# Side-chain choices in a minibinder for a SnoaL-like protein

The target is a SnoaL-like domain-containing protein from Alphaproteobacteria.

Target sequence: MSTPNSATISAFIHAQVQAWNQRDKKAFLAAYRKIAPGKLTIEYVGRSAPADGWAVLEQMWENTNAIVDIEEVLLSVNGSEAACHNINHMPSRDLKIHTVELYAFDGDDVNVRYFINNN

Starting binder sequence: EKLTGEEKKEEKELLKLLKRFIAQQFPRVKKENPGLSDKEILLLIAKDFFKSVMDFVGQDDKGFAKRLKRFLRRWAKSLN

In silico complex, binder last:
Amino acid sequence: MSTPNSATISAFIHAQVQAWNQRDKKAFLAAYRKIAPGKLTIEYVGRSAPADGWAVLEQMWENTNAIVDIEEVLLSVNGSEAACHNINHMPSRDLKIHTVELYAFDGDDVNVRYFINNN
Amino acid sequence: EKLTGEEKKEEKELLKLLKRFIAQQFPRVKKENPGLSDKEILLLIAKDFFKSVMDFVGQDDKGFAKRLKRFLRRWAKSLN
């Protein structure tokens, strides 16, 4: 599969957030499988080395999906890269954790870098 | 002890989250622990819920940790 265009990248970003908020694990992973049929790498910048993204997504879902809603604040797609600002909400605490997420698309491969406040 | 209006609201929201967490976790935890009763499985999941919530909000929020433990104890008693 060739590197996805900006419309495909935008659709992916929105679809995976929608699946997360709907608690639809199958749709969530399917969105990633569709955009990253090759290698998926995920790094929590400053906290972990880049790792197998599938294992990271499984842990992210298992630990966090039930207690967190995601709000999309800003998405910028430019060529084969996307940058987004999301807010992770825990409604019971009115808590907001801001993330900046950088996506790089290269053919079948996707690399994701998450910047999260550690407070 | 008695809950304030804000604490009652907080516990209602926590119950929604806990029920969702249980629905997601129960099949796996039951499979991993076939000798445990459903009540014992639910109590294991509540421990995992406490950890997941405290990892997200910050382990150093001792006031919230106490309220979360109180909520989970009250919920656990309701299983009897």

All structures here are computed, and every verdict on binding is a prediction from the modelled interface, not a measurement.

## 1. F49Q/F56M

The first candidate, F49Q/F56M, gives a large predicted loss against the starting binder. Both phenylalanines sit on the binder's second helix: F49 rests on the target's I67, while F56 lies against its I67, V68, N88, M90, L95 and I97. With glutamine and methionine in their place, no reliable binding pose emerges. This mostly nonpolar patch probably needs aromatic bulk, though the two mutations cannot be judged separately. The starting binder remains the current lead.

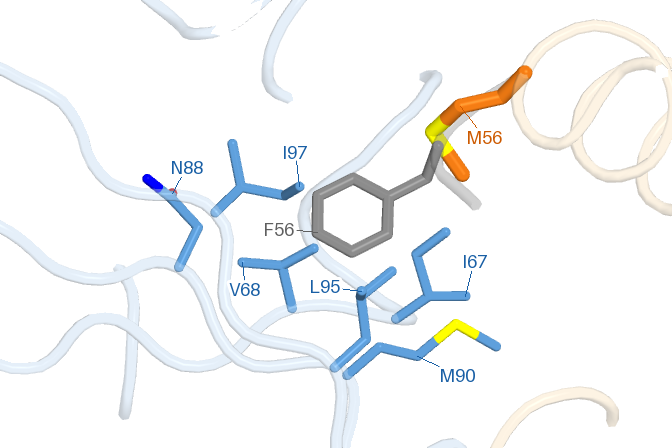
F56M overlaid on the earlier pose near target I67, V68, M90, L95 and I97, with the old side chain gray, the new one orange and target residues blue. These views use one predicted model apiece and draw its polar contacts as dashes; the discussion ignores those that don't recur across predictions.

## 2. L17R/V57A

L17R/V57A brings a predicted gain and becomes the current lead. On the binder's first helix, L17 packs against target I67 and M90. Arginine keeps the I67 contact, reaches P91, hydrogen-bonds to the A66 backbone and forms a salt bridge with D69, although it also nears the target's positive R23. On the second helix, alanine only grazes target M90 and L95, where valine packs against them. Either change could be responsible.

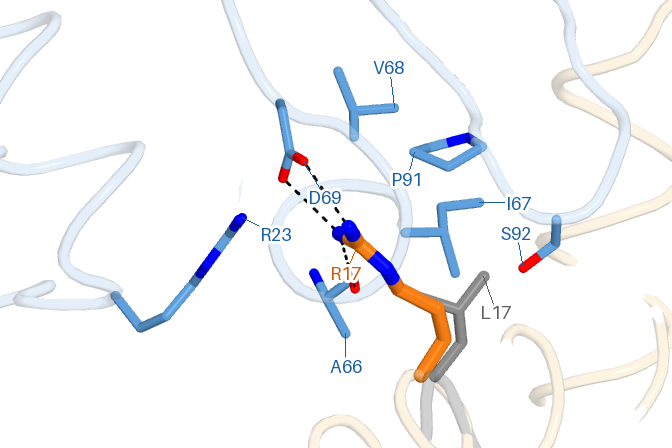
L17R with target R23, A66, I67, D69 and P91.

## 3. Q24S

Q24S leads to a predicted loss and is dropped. From the first helix, binder Q24 hydrogen-bonds to target N65. Serine merely brushes target A66, and the pose shifts. It is probably too short to replace glutamine's polar link.

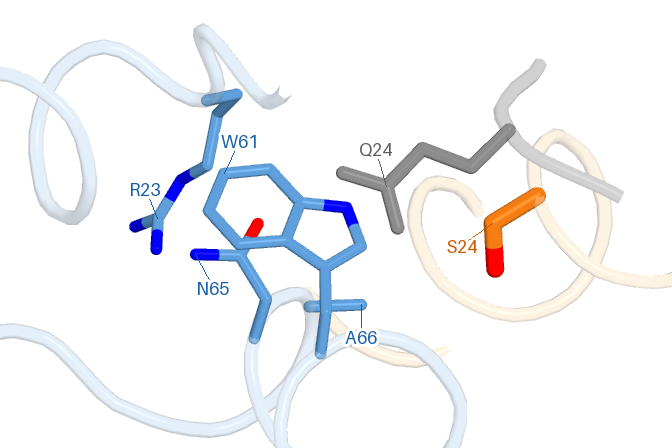
Q24S with target N65 and A66.

## 4. F56Y

With F56Y, the prediction is essentially unchanged, so F56 stays. Tyrosine retains packing on target V68, N88, M90 and I97, trades L95 for T64, and adds a hydrogen bond to N88. Elsewhere, binder D61 loses its salt bridge to target R93. Either aromatic ring seems acceptable, and the extra hydrogen bond brings no net benefit.

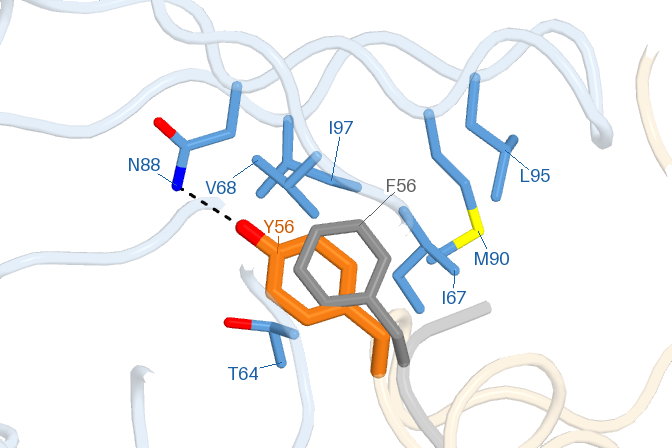
F56Y with target T64, V68, N88, M90, L95 and I97.

## 5. A57F

A predicted loss follows A57F, and alanine is kept. Phenylalanine packs against target M90, L95 and I97, which alanine scarcely reaches. Meanwhile, binder R17 exchanges its hydrogen bond to the target's A66 backbone for others. The ring may disturb how the binder sits, offsetting the added nonpolar contact.

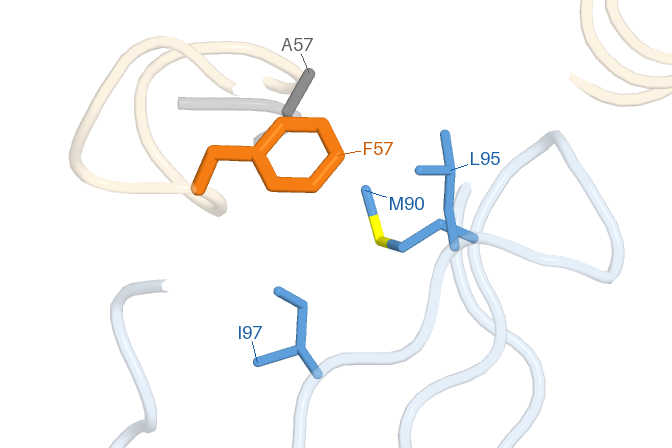
A57F with target M90, L95 and I97.

## 6. Q24F

Q24F produces a large predicted loss and is set aside. The ring lies against target R23 and A66 but cannot make glutamine's hydrogen bond to N65. A small side chain and a large one have now both given up that bond and fallen behind, suggesting that the bond matters.

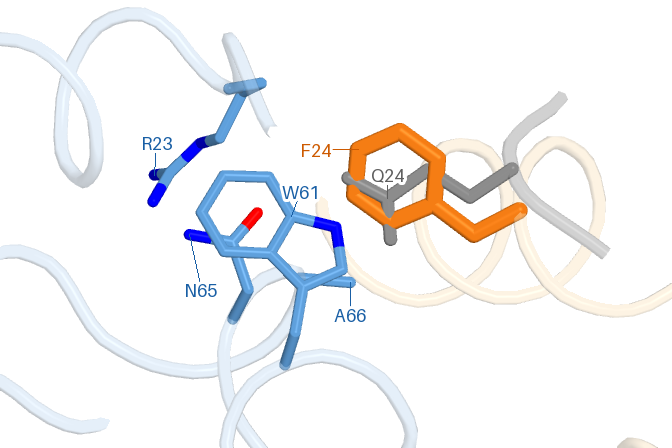
Q24F with target R23, N65 and A66.

## 7. R17Q

R17Q makes no appreciable difference to predicted binding, and the current lead keeps arginine. Glutamine still packs on target I67 and hydrogen-bonds to S92. The salt bridge to target D69 disappears, but so does the close approach to R23, and binder R20 takes over the bond to the target's A66 backbone. These changes may cancel, so the salt bridge appears dispensable.

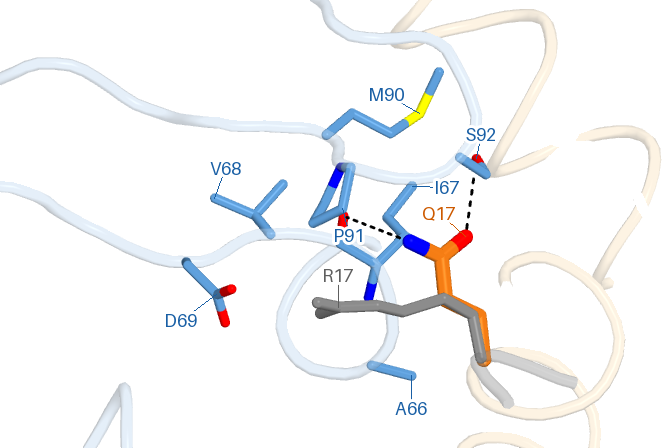
R17Q with target A66, I67, D69 and S92.

## 8. R28Y

For R28Y the result is a predicted loss, so arginine remains. Binder R28, on the first helix, forms a salt bridge with target E62, whereas tyrosine finds no lasting contact. Losing that charge pair is the likely cost.

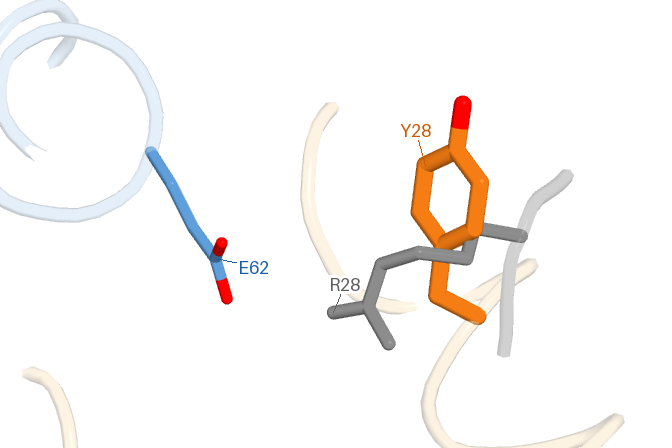
R28Y with target E62.

## 9. S52Q/Q59H

S52Q/Q59H comes out level in the prediction and is not carried forward. On the second helix, binder S52 hydrogen-bonds to the backbone of target N63; glutamine packs against that residue instead. In the following loop, Q59 only skims target R93 and L95, and histidine makes no consistent contact. Both positions look tolerant, at least when changed together.

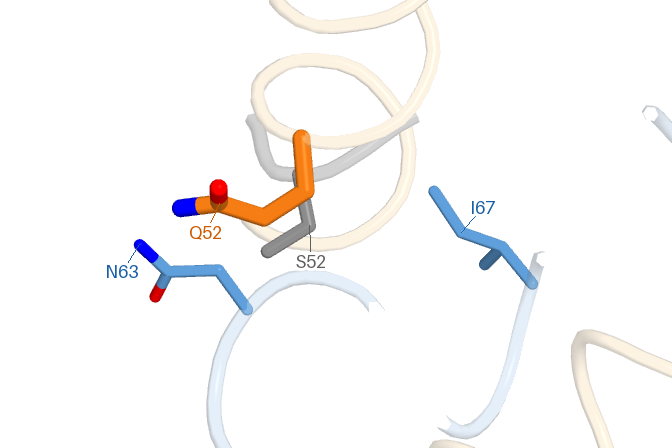
S52Q with target N63 and I67.

## 10. R20V/L42E

R20V/L42E earns a predicted gain and takes over as the current lead. Binder R20, on the first helix, packs against target R23 and A66, placing two positive charges close together. Valine preserves the packing without the charge, which plausibly relieves repulsion. Position 42, on the second helix, has no stable target contact as leucine or glutamate, but a contribution from L42E cannot be excluded.

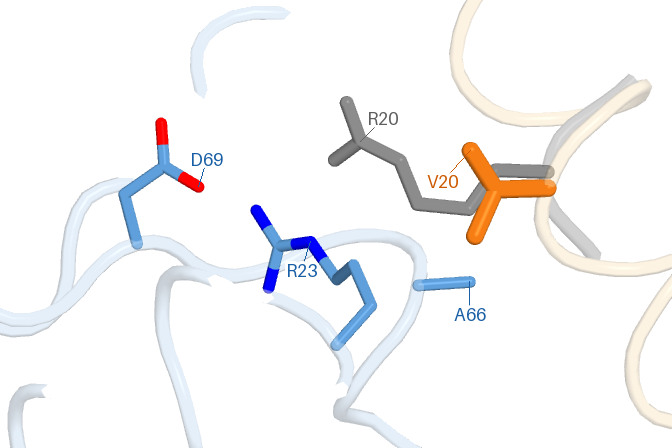
R20V with target R23, A66 and D69.

## 11. V20R/A57V

Restoring two starting residues with V20R/A57V causes a large predicted loss, and neither is kept. In the current lead, V20 packs on target R23 and A66, and A57 on target M90; this candidate has no dependable pose. Renewed repulsion and extra bulk may both contribute. Yet the starting binder docks with both residues, so their effect probably depends on the surrounding sequence.

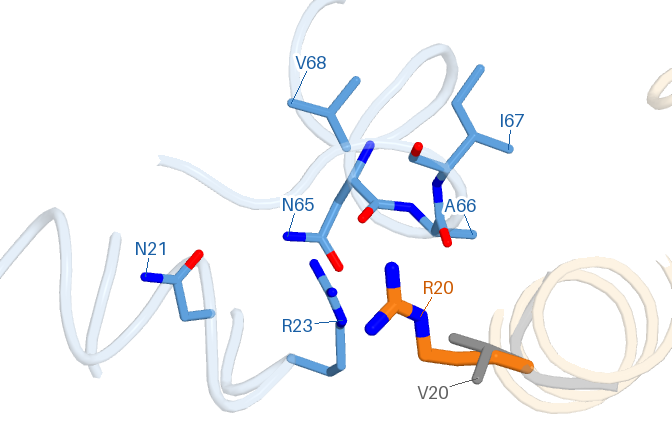
V20R overlaid on the earlier pose near target R23, N65 and A66.

## 12. R17L/V20R

R17L/V20R shows a predicted loss, leaving the current lead in place. Leucine keeps the contact with target I67 but gives up those with A66, D69 and P91. Arginine at binder position 20 bonds to the target's A66 backbone, yet again brings positive charge beside R23. This fits a preference for neutral valine there, without isolating it.

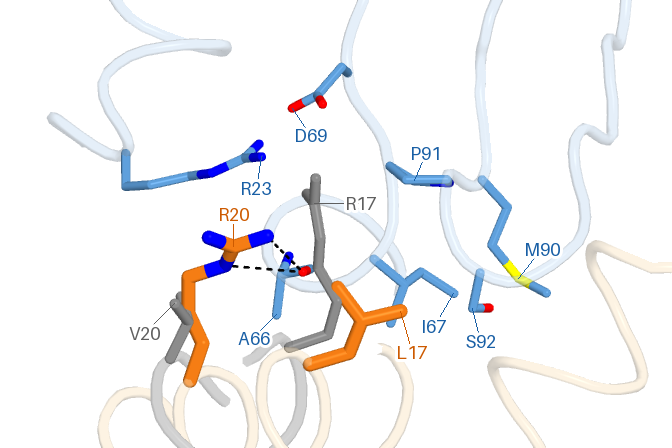
R17L/V20R with target R23, A66, I67, D69 and P91.

## 13. F21K

The prediction holds steady with F21K, which is not adopted. Binder F21, on the first helix, packs against target A66. Lysine does too, and it hydrogen-bonds to the target's E62 backbone while binder Q25 loses its own bond there. One bond replaces another, and an aromatic ring seems unnecessary at this position.

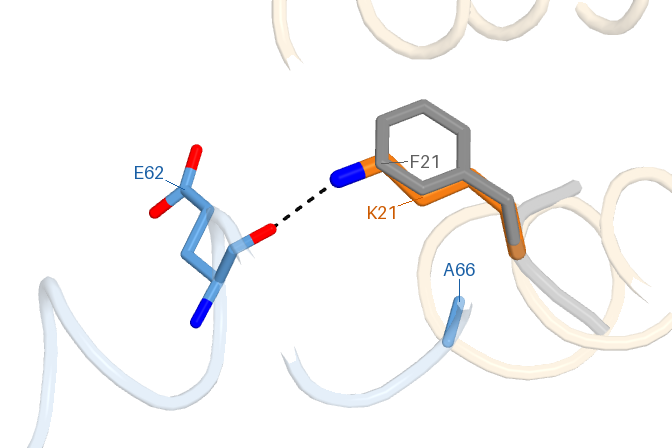
F21K with target E62 and A66.

## 14. F21Y

F21Y registers a predicted loss, so phenylalanine stays. Both rings pack on target A66, and the contacts do not explain the difference. Since lysine is tolerated, polarity alone is an unlikely cause.

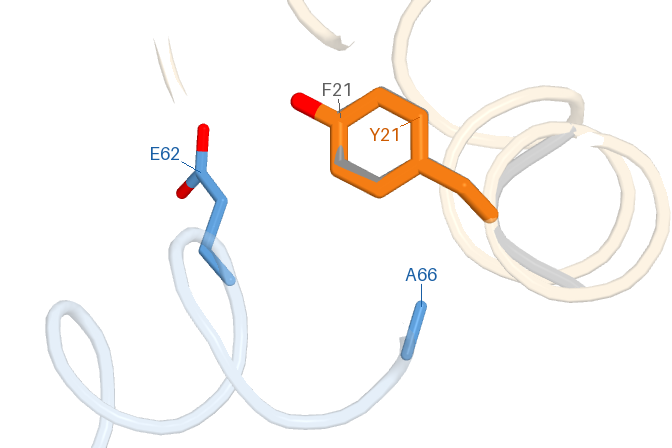
F21Y with target E62 and A66.

## 15. Q24M/D61E

Together, Q24M/D61E give a large predicted loss and are discarded. Methionine packs on target W61 and A66 but lacks the hydrogen bond to N65. In the binder's loop, glutamate maintains aspartate's salt bridge with target R93. The other results at position 24 make Q24M the likelier cause, although D61E is not tested alone.

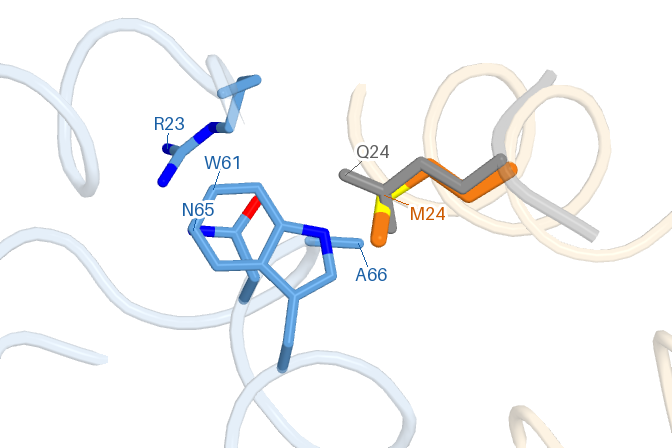
Q24M with target W61, N65 and A66.

## 16. A57D

A57D incurs a large predicted loss, and alanine is retained. Binder A57 packs against target M90, but with aspartate the model finds no convincing pose. A carboxylate beside this nonpolar patch would probably shed water without adequate compensation. Taken with the phenylalanine result, this suggests that the position suits a small, uncharged residue.

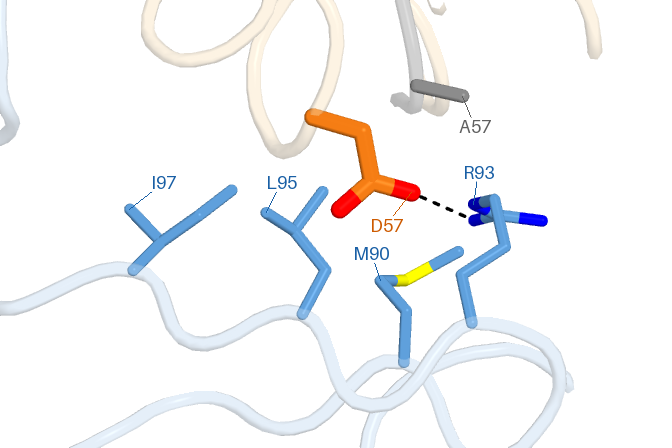
A57D with target M90, R93, L95 and I97.

## 17. Q25K

Q25K yields a predicted gain and becomes the current lead. Binder Q25, on the first helix, hydrogen-bonds to the backbone of target E62. Lysine keeps that bond and adds a salt bridge to the same residue's side chain. The benefit likely comes from adding a complementary charge without sacrificing an existing contact.

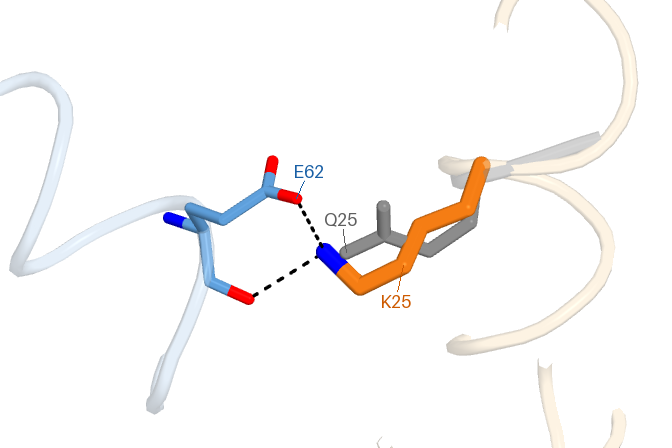
Q25K with target E62.

## What the target asks of a binder

The best design overall carries L17R/R20V/Q25K/L42E/V57A. It has a confidently modelled interface and shows a large predicted gain over the starting binder.

Final binder sequence: EKLTGEEKKEEKELLKRLKVFIAQKFPRVKKENPGLSDKEIELLIAKDFFKSVMDFAGQDDKGFAKRLKRFLRRWAKSLN

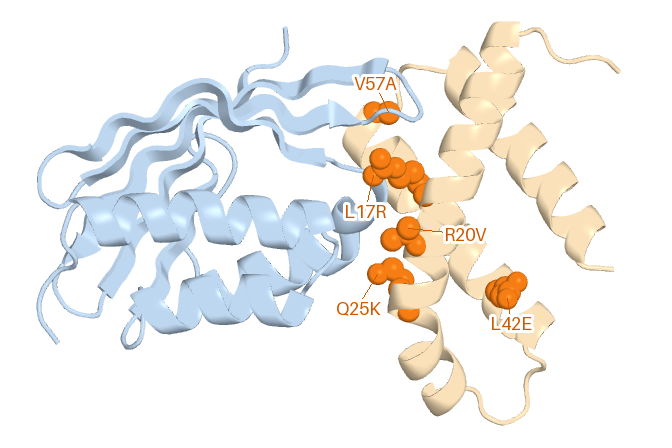
The final complex, with the target pale blue, the binder pale orange and side chains that differ from the start as orange spheres.

The predictions favor nonpolar packing from the binder's second helix, where F49, V53 and F56 together cover target I67, V68, M90, L95 and I97. Position 56 accepts phenylalanine or tyrosine, while neighboring position 57 fares best as alanine.

Along the first helix, they favor glutamine at 24 to hydrogen-bond with target N65, and positive side chains at 25 and 28 to pair with target E62. Position 17 accepts arginine or glutamine, and position 21 phenylalanine or lysine. Neutral valine appears preferable at 20, beside target R23, though that evidence comes from paired mutations. In the loop, binder D61 pairs with target R93.

The changes to avoid, by these predictions, are removing the rings at 49 and 56 together, placing a bulky ring or negative charge at 57, putting tyrosine at 21, and giving up the polar contacts at 24 or 28.